Q: The target is the glycine N-acyltransferase-like protein of Lingula unguis: MMCTCSVRALIRFLIYMSMSVSKSSVDKSLHQVGTANPLNQLELTQLLEHLEKDMPRSLYMIASIQSSQKNSKFSSLFYTDNWPSFSVVISKPEETKSEVHINYYLVYFQSGKEAKGLEFLRKNDFIDWSQNFLLVCPSPLYQYIGEVASEHGGKLDEDNEAQCHILYVNDEGSIPKMAIPDSFKEGVLSAEHSHQVNSEWKYGGTERKRTYIQSLIENFPTVALFTAQGQCIAYMIANEHGGMGMLHVTPEHRGKGCAKYVITTLAKKHVQVGHYPYLYIETDNEASLLLHLKCGFHLVENFQIKFVPYIGHRSLHP

The starting minibinder is: GEPPTEDELRQLQAFIATATIGKLKIAIYMTEQFLANTPKTKKTKKDRDLAEQILADAKAQLAKLQ

Co-folded model of the target and the binder:
Amino acid sequence: MMCTCSVRALIRFLIYMSMSVSKSSVDKSLHQVGTANPLNQLELTQLLEHLEKDMPRSLYMIASIQSSQKNSKFSSLFYTDNWPSFSVVISKPEETKSEVHINYYLVYFQSGKEAKGLEFLRKNDFIDWSQNFLLVCPSPLYQYIGEVASEHGGKLDEDNEAQCHILYVNDEGSIPKMAIPDSFKEGVLSAEHSHQVNSEWKYGGTERKRTYIQSLIENFPTVALFTAQGQCIAYMIANEHGGMGMLHVTPEHRGKGCAKYVITTLAKKHVQVGHYPYLYIETDNEASLLLHLKCGFHLVENFQIKFVPYIGHRSLHP
Amino acid sequence: GEPPTEDELRQLQAFIATATIGKLKIAIYMTEQFLANTPKTKKTKKDRDLAEQILADAKAQLAKLQ
């Protein structure tokens, strides 16, 4: 389908982008209101059908919706700028009742409608800019969102950002068949393994993060390899957004195909329930990229995601 | 669709000349998306030629600021 944007519409957007958003008291008449309530389950099913047409760029929003629909303990709220015609989908946790959620805004723009979606974000008070959160958005567009954030008195913490590739499996046949390496035994993690995972995870180390990891283990698929003595020497876990992560192999057991085994086995678990296996790999992690390509994953070409903490004005100006 | 007005073209030129680095990067991205989503046909040639000019002007201005 052709984009409905004409060159005149592009020019009008660029001119509009040159305008500053005034302080909130003056600009209230210019704010647009998106959907007043989050999309319900029927609307989410319809949204999934629309998102499939924009694969693979829509993958991470599809996976988040599917995961939220299957697990009420980790549910998210999904909003659009308009419905059933939309330009942007914004997701946040159903935060008030769950200590296991990380506060975030996950943002997806429909291909060819980025200008309209960005205008909505600028004109709308949907994002609570007074709070701290993790912003997750398409990498080329994070600077515009950063300018909107600054107009609200907050700041993107670019020193603690990550830029990631998305890798995914679209064809189960591309997943290699693997034998269990050595004499290890396949199993799953239990809650007590949260301590090991927390200590081995790059971003782990606090009790809050251990509790988060424990709830992932208890509520989402895992794959692990154990020695005959029951020691966990390799694992990978799924998360609340339907992705895969926290891959680890203990140093003394590397080079034996353990990583490839847990990756491919967890990917098959996602396929078995009708989900796309997918994950994020930081753009500077070439070893992980090559490993996952060998596991039958494909790079989403010309598309990267930025993870960037936002520091709200309450934290900057208490 | 309708072609841009002379006033819109004037405002566009002013935008490119005064935009911040961040706004120029967004303009470049949006213009590249327009070109990627607009097939090369006789009907689209004028629109595409103008978008190519916008892209070139925005890139030139960005290079001055970096």

A: All structures and outcomes here are computed predictions, not measurements.

Q: Round one pairs p.Lys23Met with p.Met30Ala in the binder's second helix. What happens?

A: Lys23 touches target Met17 and Glu147, hydrogen-bonding to the Met17 backbone, while Met30 meets target Phe13, Glu114 and Ala115. Predicted affinity falls, so the starting design remains the parent. No reliable pose emerges, and either mutation could be responsible.

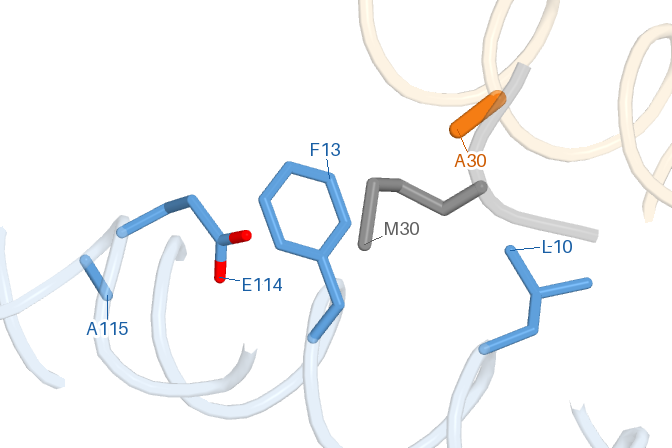
The p.Met30Ala site, with the old side chain gray, the new one orange, and target Leu10, Phe13, Glu114 and Ala115 blue. Each close-up shows one of several predicted models, with close polar atoms joined by dashes; the text goes by what most predictions agree on, which may be fewer bonds.

Q: What about p.Thr31Ile, in the same helix?

A: Thr31 rests against target Leu10. Predicted affinity is essentially unchanged, and the parent stays. Isoleucine also reaches target Leu14, but binder Phe15 and Ala27 lose that residue, perhaps cancelling the gain.

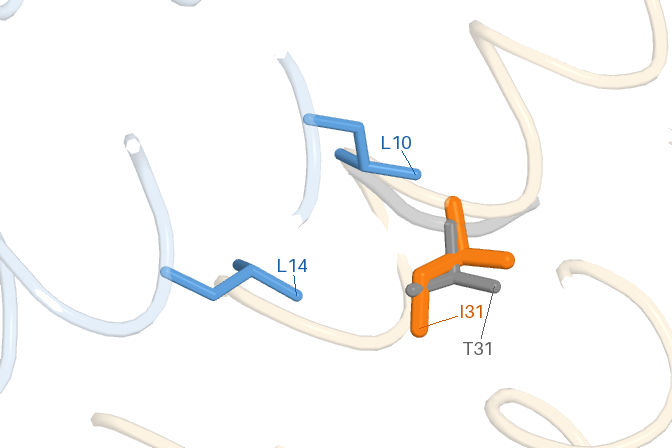
The p.Thr31Ile site with target Leu10 and Leu14.

Q: And p.Gly22Ala, earlier in that helix?

A: Gly22 only grazes target Gln143 and Glu147. The variant is predicted to bind about as well and is not kept. Its new methyl group meets Gln143, apparently adding little.

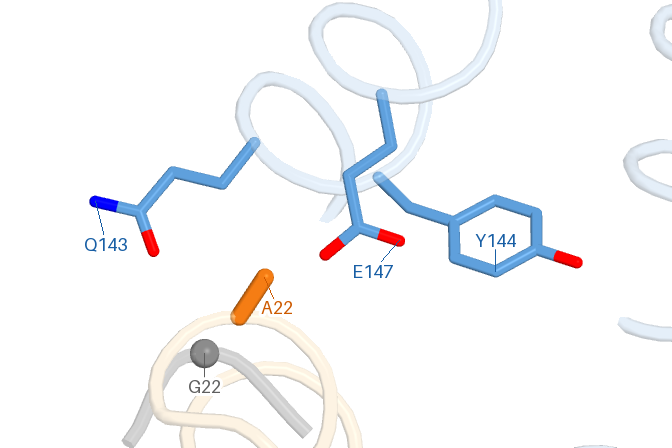
The p.Gly22Ala site with target Gln143, Tyr144 and Glu147.

Q: What does p.Met30Ile do in round four?

A: It replaces the methionine lying against target Phe13, Glu114 and Ala115. Predicted affinity rises sharply, making this the parent. Ile30 contacts target Leu10, Phe13 and Ala115, while binder Asn37 reaches target Gly112 and binder Asp47 hydrogen-bonds to the backbone of target Val7. A compact, beta-branched side chain may seat the helix better than flexible methionine.

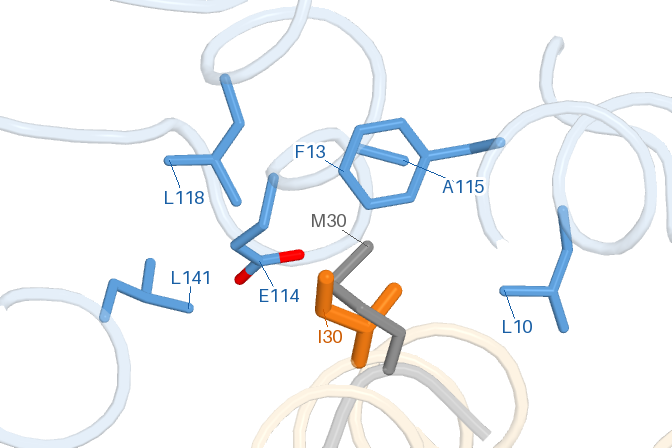
The p.Met30Ile site with target Leu10, Phe13, Glu114 and Ala115.

Q: How does p.Gly1Ser fare?

A: Gly1, in the binder's opening loop, has no lasting target contact. The mutation is predicted to improve binding and is carried forward. Serine has no lasting contact either; binder Pro4 gains one with target Arg8, but the contacts offer no clear explanation.

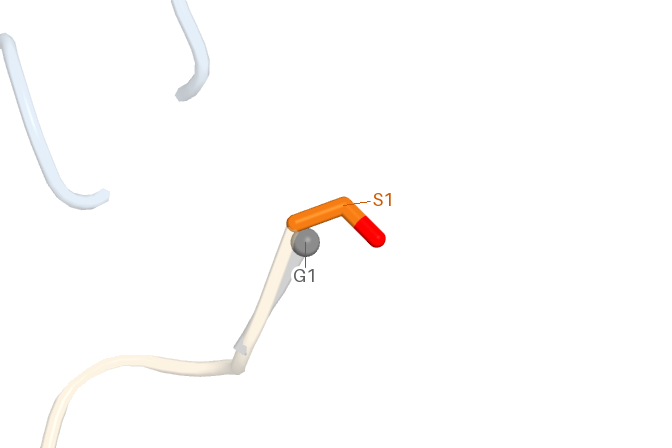
The p.Gly1Ser site, with no target residue near enough to draw.

Q: What about p.Ile54Ala, in the third helix?

A: Ile54 leans on target Ile11. Predicted affinity holds about level, and the parent stays. Both Ala54 and binder Leu50 lose touch with Ile11, suggesting that some of this packing is dispensable.

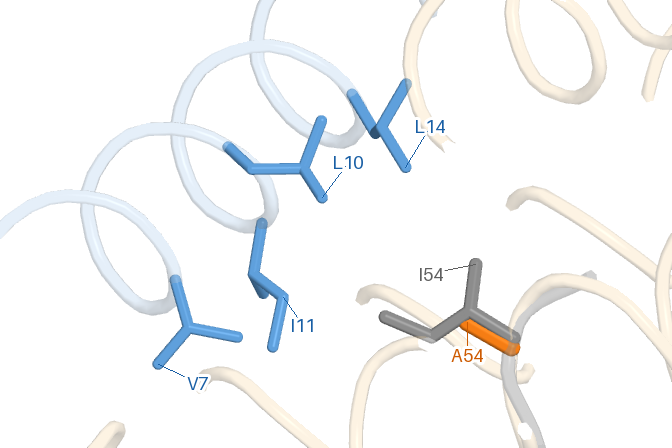
The p.Ile54Ala site with target Val7, Leu10, Ile11 and Leu14.

Q: Round seven tries p.Asn37Ile in the second helix. What follows?

A: Asn37 lies against the target loop at Ser111 and Gly112. The variant is predicted to bind worse and is dropped. Isoleucine keeps both contacts, so the cause is unclear, though a polar amide may suit this loop better.

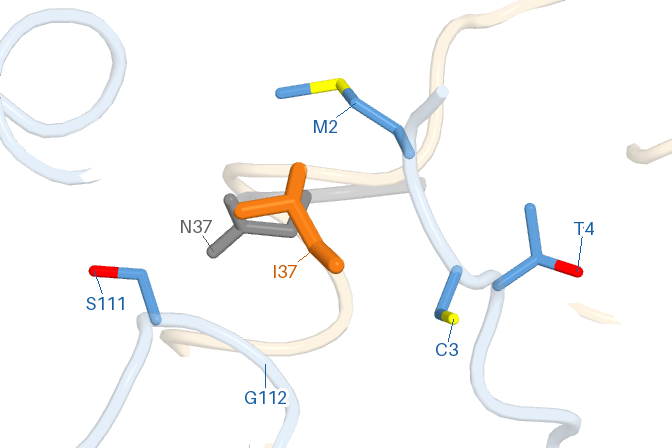
The p.Asn37Ile site with target Thr4, Ser111 and Gly112.

Q: And p.Ile30Met?

A: In the current parent, Ile30 touches target Leu10, Phe13 and Leu14. Predicted affinity falls steeply, so isoleucine stays. Methionine returns to target Phe13, Glu114 and Ala115, and binder Asn37 loses its loop contacts. This mirrors round four, supporting the idea that shape here affects how the helix sits.

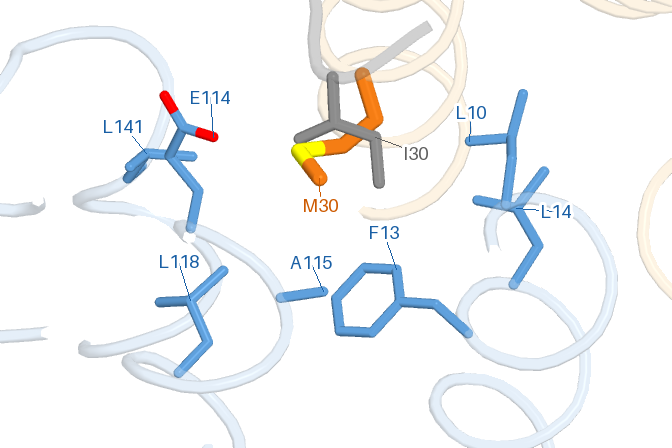
The p.Ile30Met site with target Leu10, Phe13, Leu14, Glu114 and Ala115.

Q: What comes of p.Leu50Val, in the third helix?

A: Leu50 spans target Val7 and Ile11. Predicted binding hardly changes, and the parent is retained. The shorter valine reaches only Val7, which again suggests that this helix can spare some contact with Ile11.

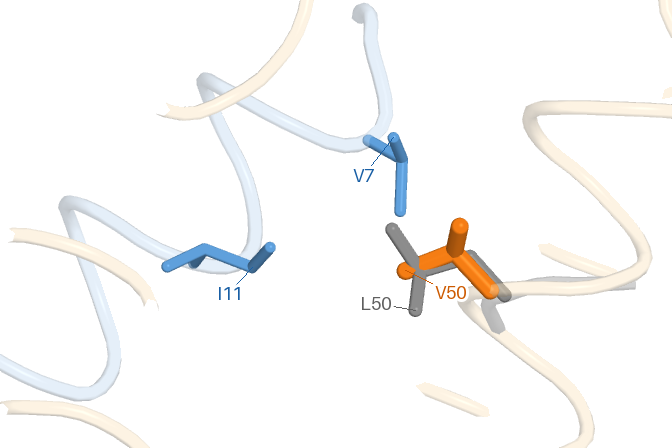
The p.Leu50Val site with target Val7 and Ile11.

Q: Round ten is p.Thr38Asn, in the loop after the second helix. What happens?

A: Thr38 merely brushes target Thr4. The mutation is expected to reduce affinity greatly and is discarded. Asparagine skims target Thr4 and Cys5, while binder Ile30 loses target Leu10 and binder Asn37 loses target Ser111. Its own contacts explain little; threonine may help shape the end of the helix.

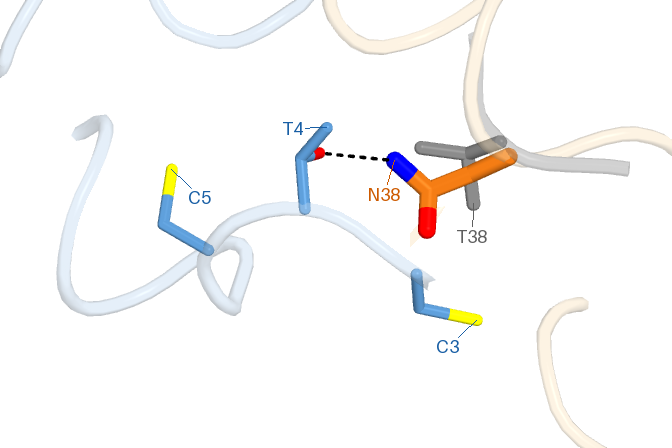
The p.Thr38Asn site with target Cys3, Thr4 and Cys5.

Q: How about p.Tyr29Val, in the second helix?

A: Tyr29 lies against target Pro140 and Leu141 and hydrogen-bonds to target Arg57. The variant is predicted to bind far worse, leaving the parent in place. It has no dependable pose, but valine probably cannot replace either the broad ring or its hydroxyl.

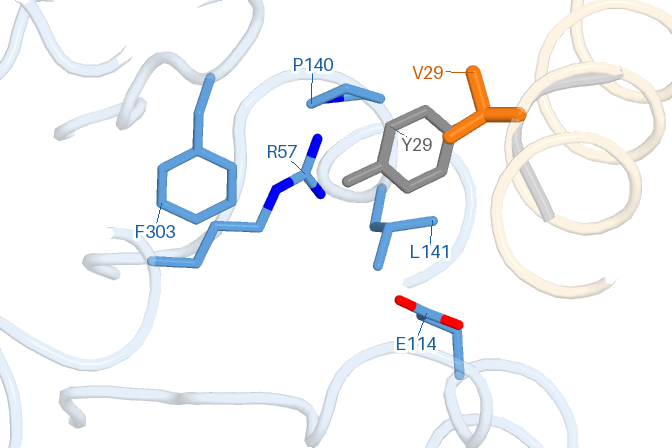
The p.Tyr29Val variant laid onto the parent's pose, with target Arg57, Pro140 and Leu141.

Q: And p.Lys23Val?

A: Lys23 touches target Met17 and hydrogen-bonds to its backbone. Predicted affinity falls a long way, so lysine stays. Valine makes only glancing contact with target Met17 and Glu147, and binder Ile30 loses target Leu10. A long side chain with a charged tip may matter, which would also fit the methionine variant in round one.

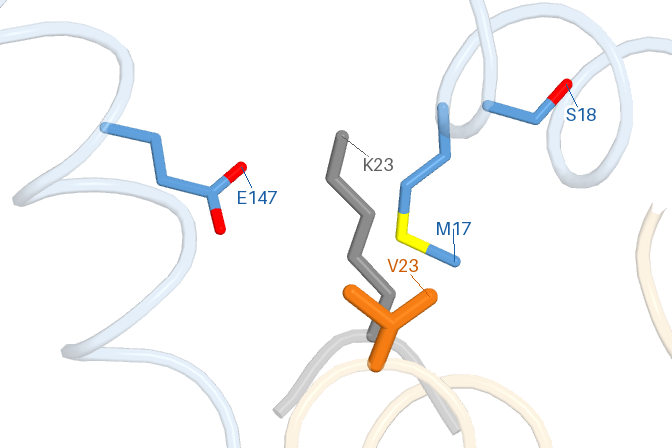
The p.Lys23Val site with target Met17, Ser18 and Glu147.

Q: Round thirteen combines p.Ile26Met and p.Gln33Arg, both in the second helix. What is the result?

A: Ile26 contacts target Met17 and Tyr144; Gln33 touches target Glu114 and hydrogen-bonds to target Arg57. The pair is expected to enhance affinity, and both enter the parent.

Met26 keeps the old contacts and adds target Phe13, Leu118 and Leu141. Arg33 forms a salt bridge with target Glu114 and a hydrogen bond to target Ser111, although it sits against the similarly charged Arg57. Binder Thr20 also gains a hydrogen bond to target Glu147. Fuller hydrophobic packing and charge pairing could each help, but neither mutation is tested alone.

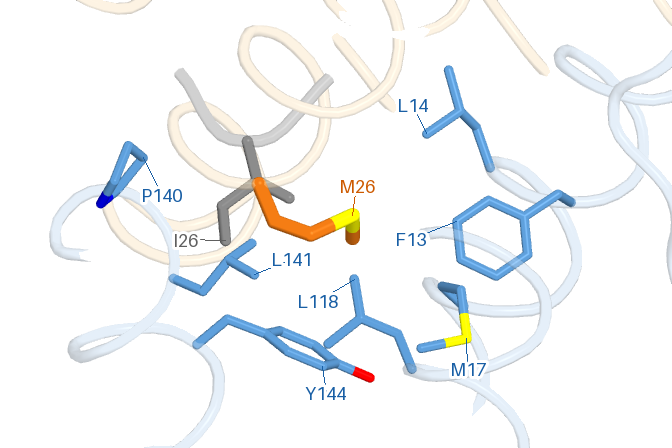
The p.Ile26Met site with target Phe13, Met17, Leu118, Leu141 and Tyr144.

Q: What does p.Ala27Lys do next door?

A: Ala27 faces target Leu14. The mutation is predicted to impair binding severely and is not kept. No trustworthy pose results; a long, charged side chain probably fits poorly against this hydrophobic surface.

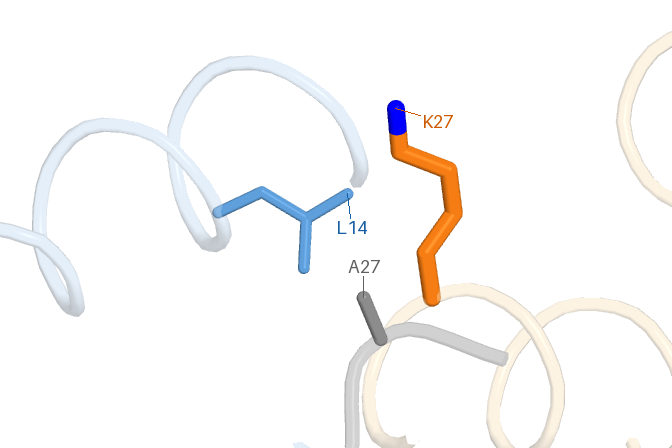
The p.Ala27Lys variant laid onto the parent's pose, with target Leu14.

Q: What about p.Pro4Trp together with p.Ile30Leu?

A: Pro4, in the opening loop, touches target Arg8 and Ile11, and Ile30 now sits against target Glu114, Ala115 and Leu118. Predicted affinity falls sharply, and the parent stands. Both new residues keep those contacts, and Leu30 adds target Phe13, but binder Thr20 loses target Glu147. Leucine's different branching or the loss of proline's rigidity may shift the fit; the two cannot be separated.

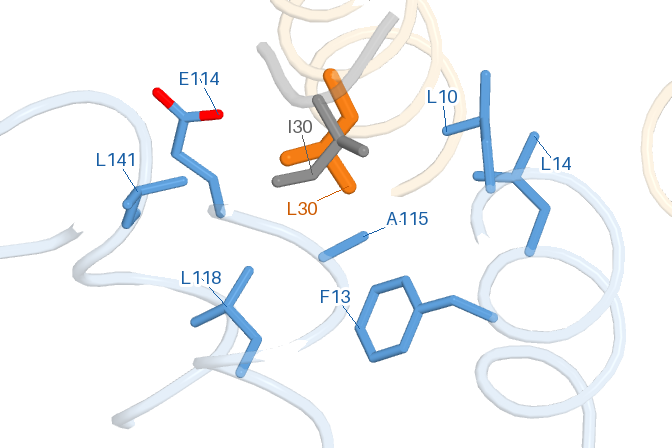
The p.Ile30Leu site with target Phe13, Glu114, Ala115 and Leu118.

Q: How does p.Ile54Gln fare?

A: Ile54 still rests on target Ile11. This variant is predicted to bind much worse and is set aside. Glutamine hardly reaches target Leu10, Ile11 and Leu14, and binder Thr20 and Lys23 lose target Glu147 and Tyr144, respectively. Since alanine is tolerated in an earlier parent, the likely problem is a polar amide in hydrophobic surroundings.

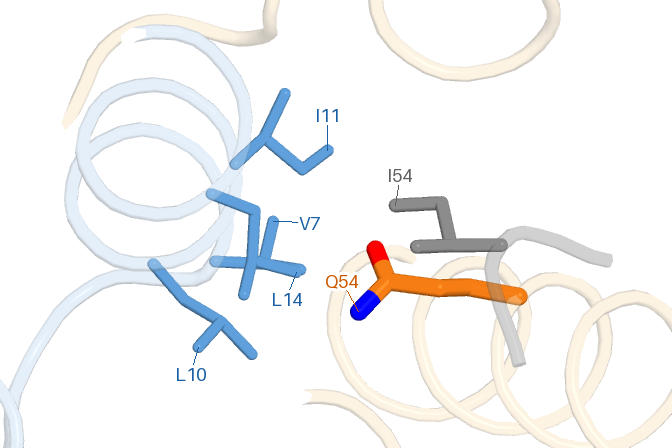
The p.Ile54Gln site with target Val7, Leu10, Ile11 and Leu14.

Q: And p.Glu2Lys with p.Arg33Pro?

A: Glu2, in the opening loop, forms a salt bridge with target Arg8, while Arg33 engages target Arg57, Ser111 and Glu114. The pair is expected to reduce affinity greatly and is rejected. Both salt bridges vanish: Lys2 scarcely meets Arg8, and Pro33 simply touches Glu114. Charge repulsion, proline's tendency to disrupt helices, or both could be responsible.

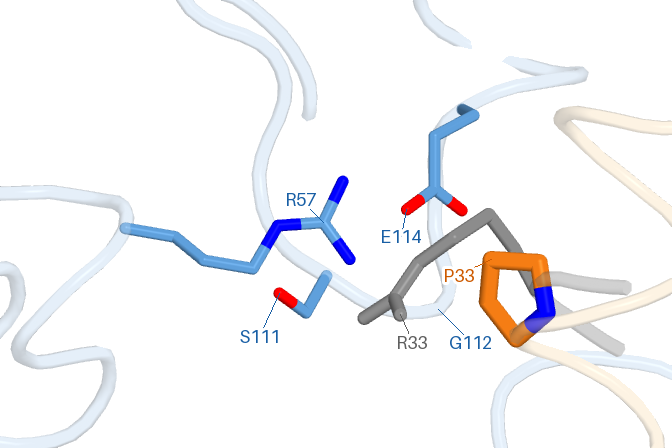
The p.Arg33Pro site with target Arg57, Ser111, Gly112 and Glu114.

Q: Which design is best overall?

A: The parent from round thirteen, carrying p.Gly1Ser, p.Ile26Met, p.Met30Ile and p.Gln33Arg. It is predicted to bind far better than the start, with a confidently modelled interface.

Its sequence is: SEPPTEDELRQLQAFIATATIGKLKMAIYITERFLANTPKTKKTKKDRDLAEQILADAKAQLAKLQ

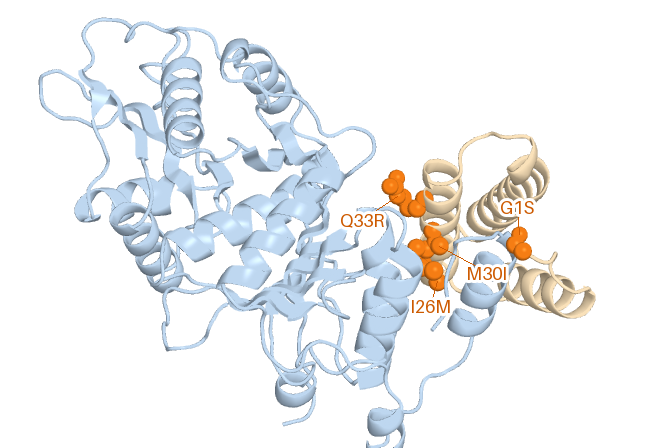
The whole final complex, with the target pale blue, the binder pale orange and side chains that differ from the start as orange spheres.

Q: What does this target want from a binder?

A: The predictions favor a second helix that lays well-fitted hydrophobic side chains on the target's helices. The clearest preference is isoleucine over methionine at binder position 30. Around it, they favor aromatic Tyr29 against target Pro140 and Leu141, small Ala27 against target Leu14, and Met26 with Arg33, supported only as a pair. Toward the ends of that helix, they favor long, charged Lys23, polar Asn37 and the adjoining Thr38.

Binder Leu12, Phe15, Phe34, Leu50 and Ile54 cover the target's hydrophobic strip of Val7, Leu10, Ile11 and Leu14, and positions 50 and 54 each tolerate a smaller nonpolar residue. The binder's acidic Glu2 and Glu8 pair with target Arg8, and Glu8 also with target Arg12. Serine is favored at binder position 1, for unclear reasons.

The predictions argue against valine at binder position 23 or 29, lysine at 27, isoleucine at 37, and amides at 38 or 54. Lysine at 2, tryptophan at 4, leucine at 30 and proline at 33 also warrant caution, though each appears only alongside another mutation.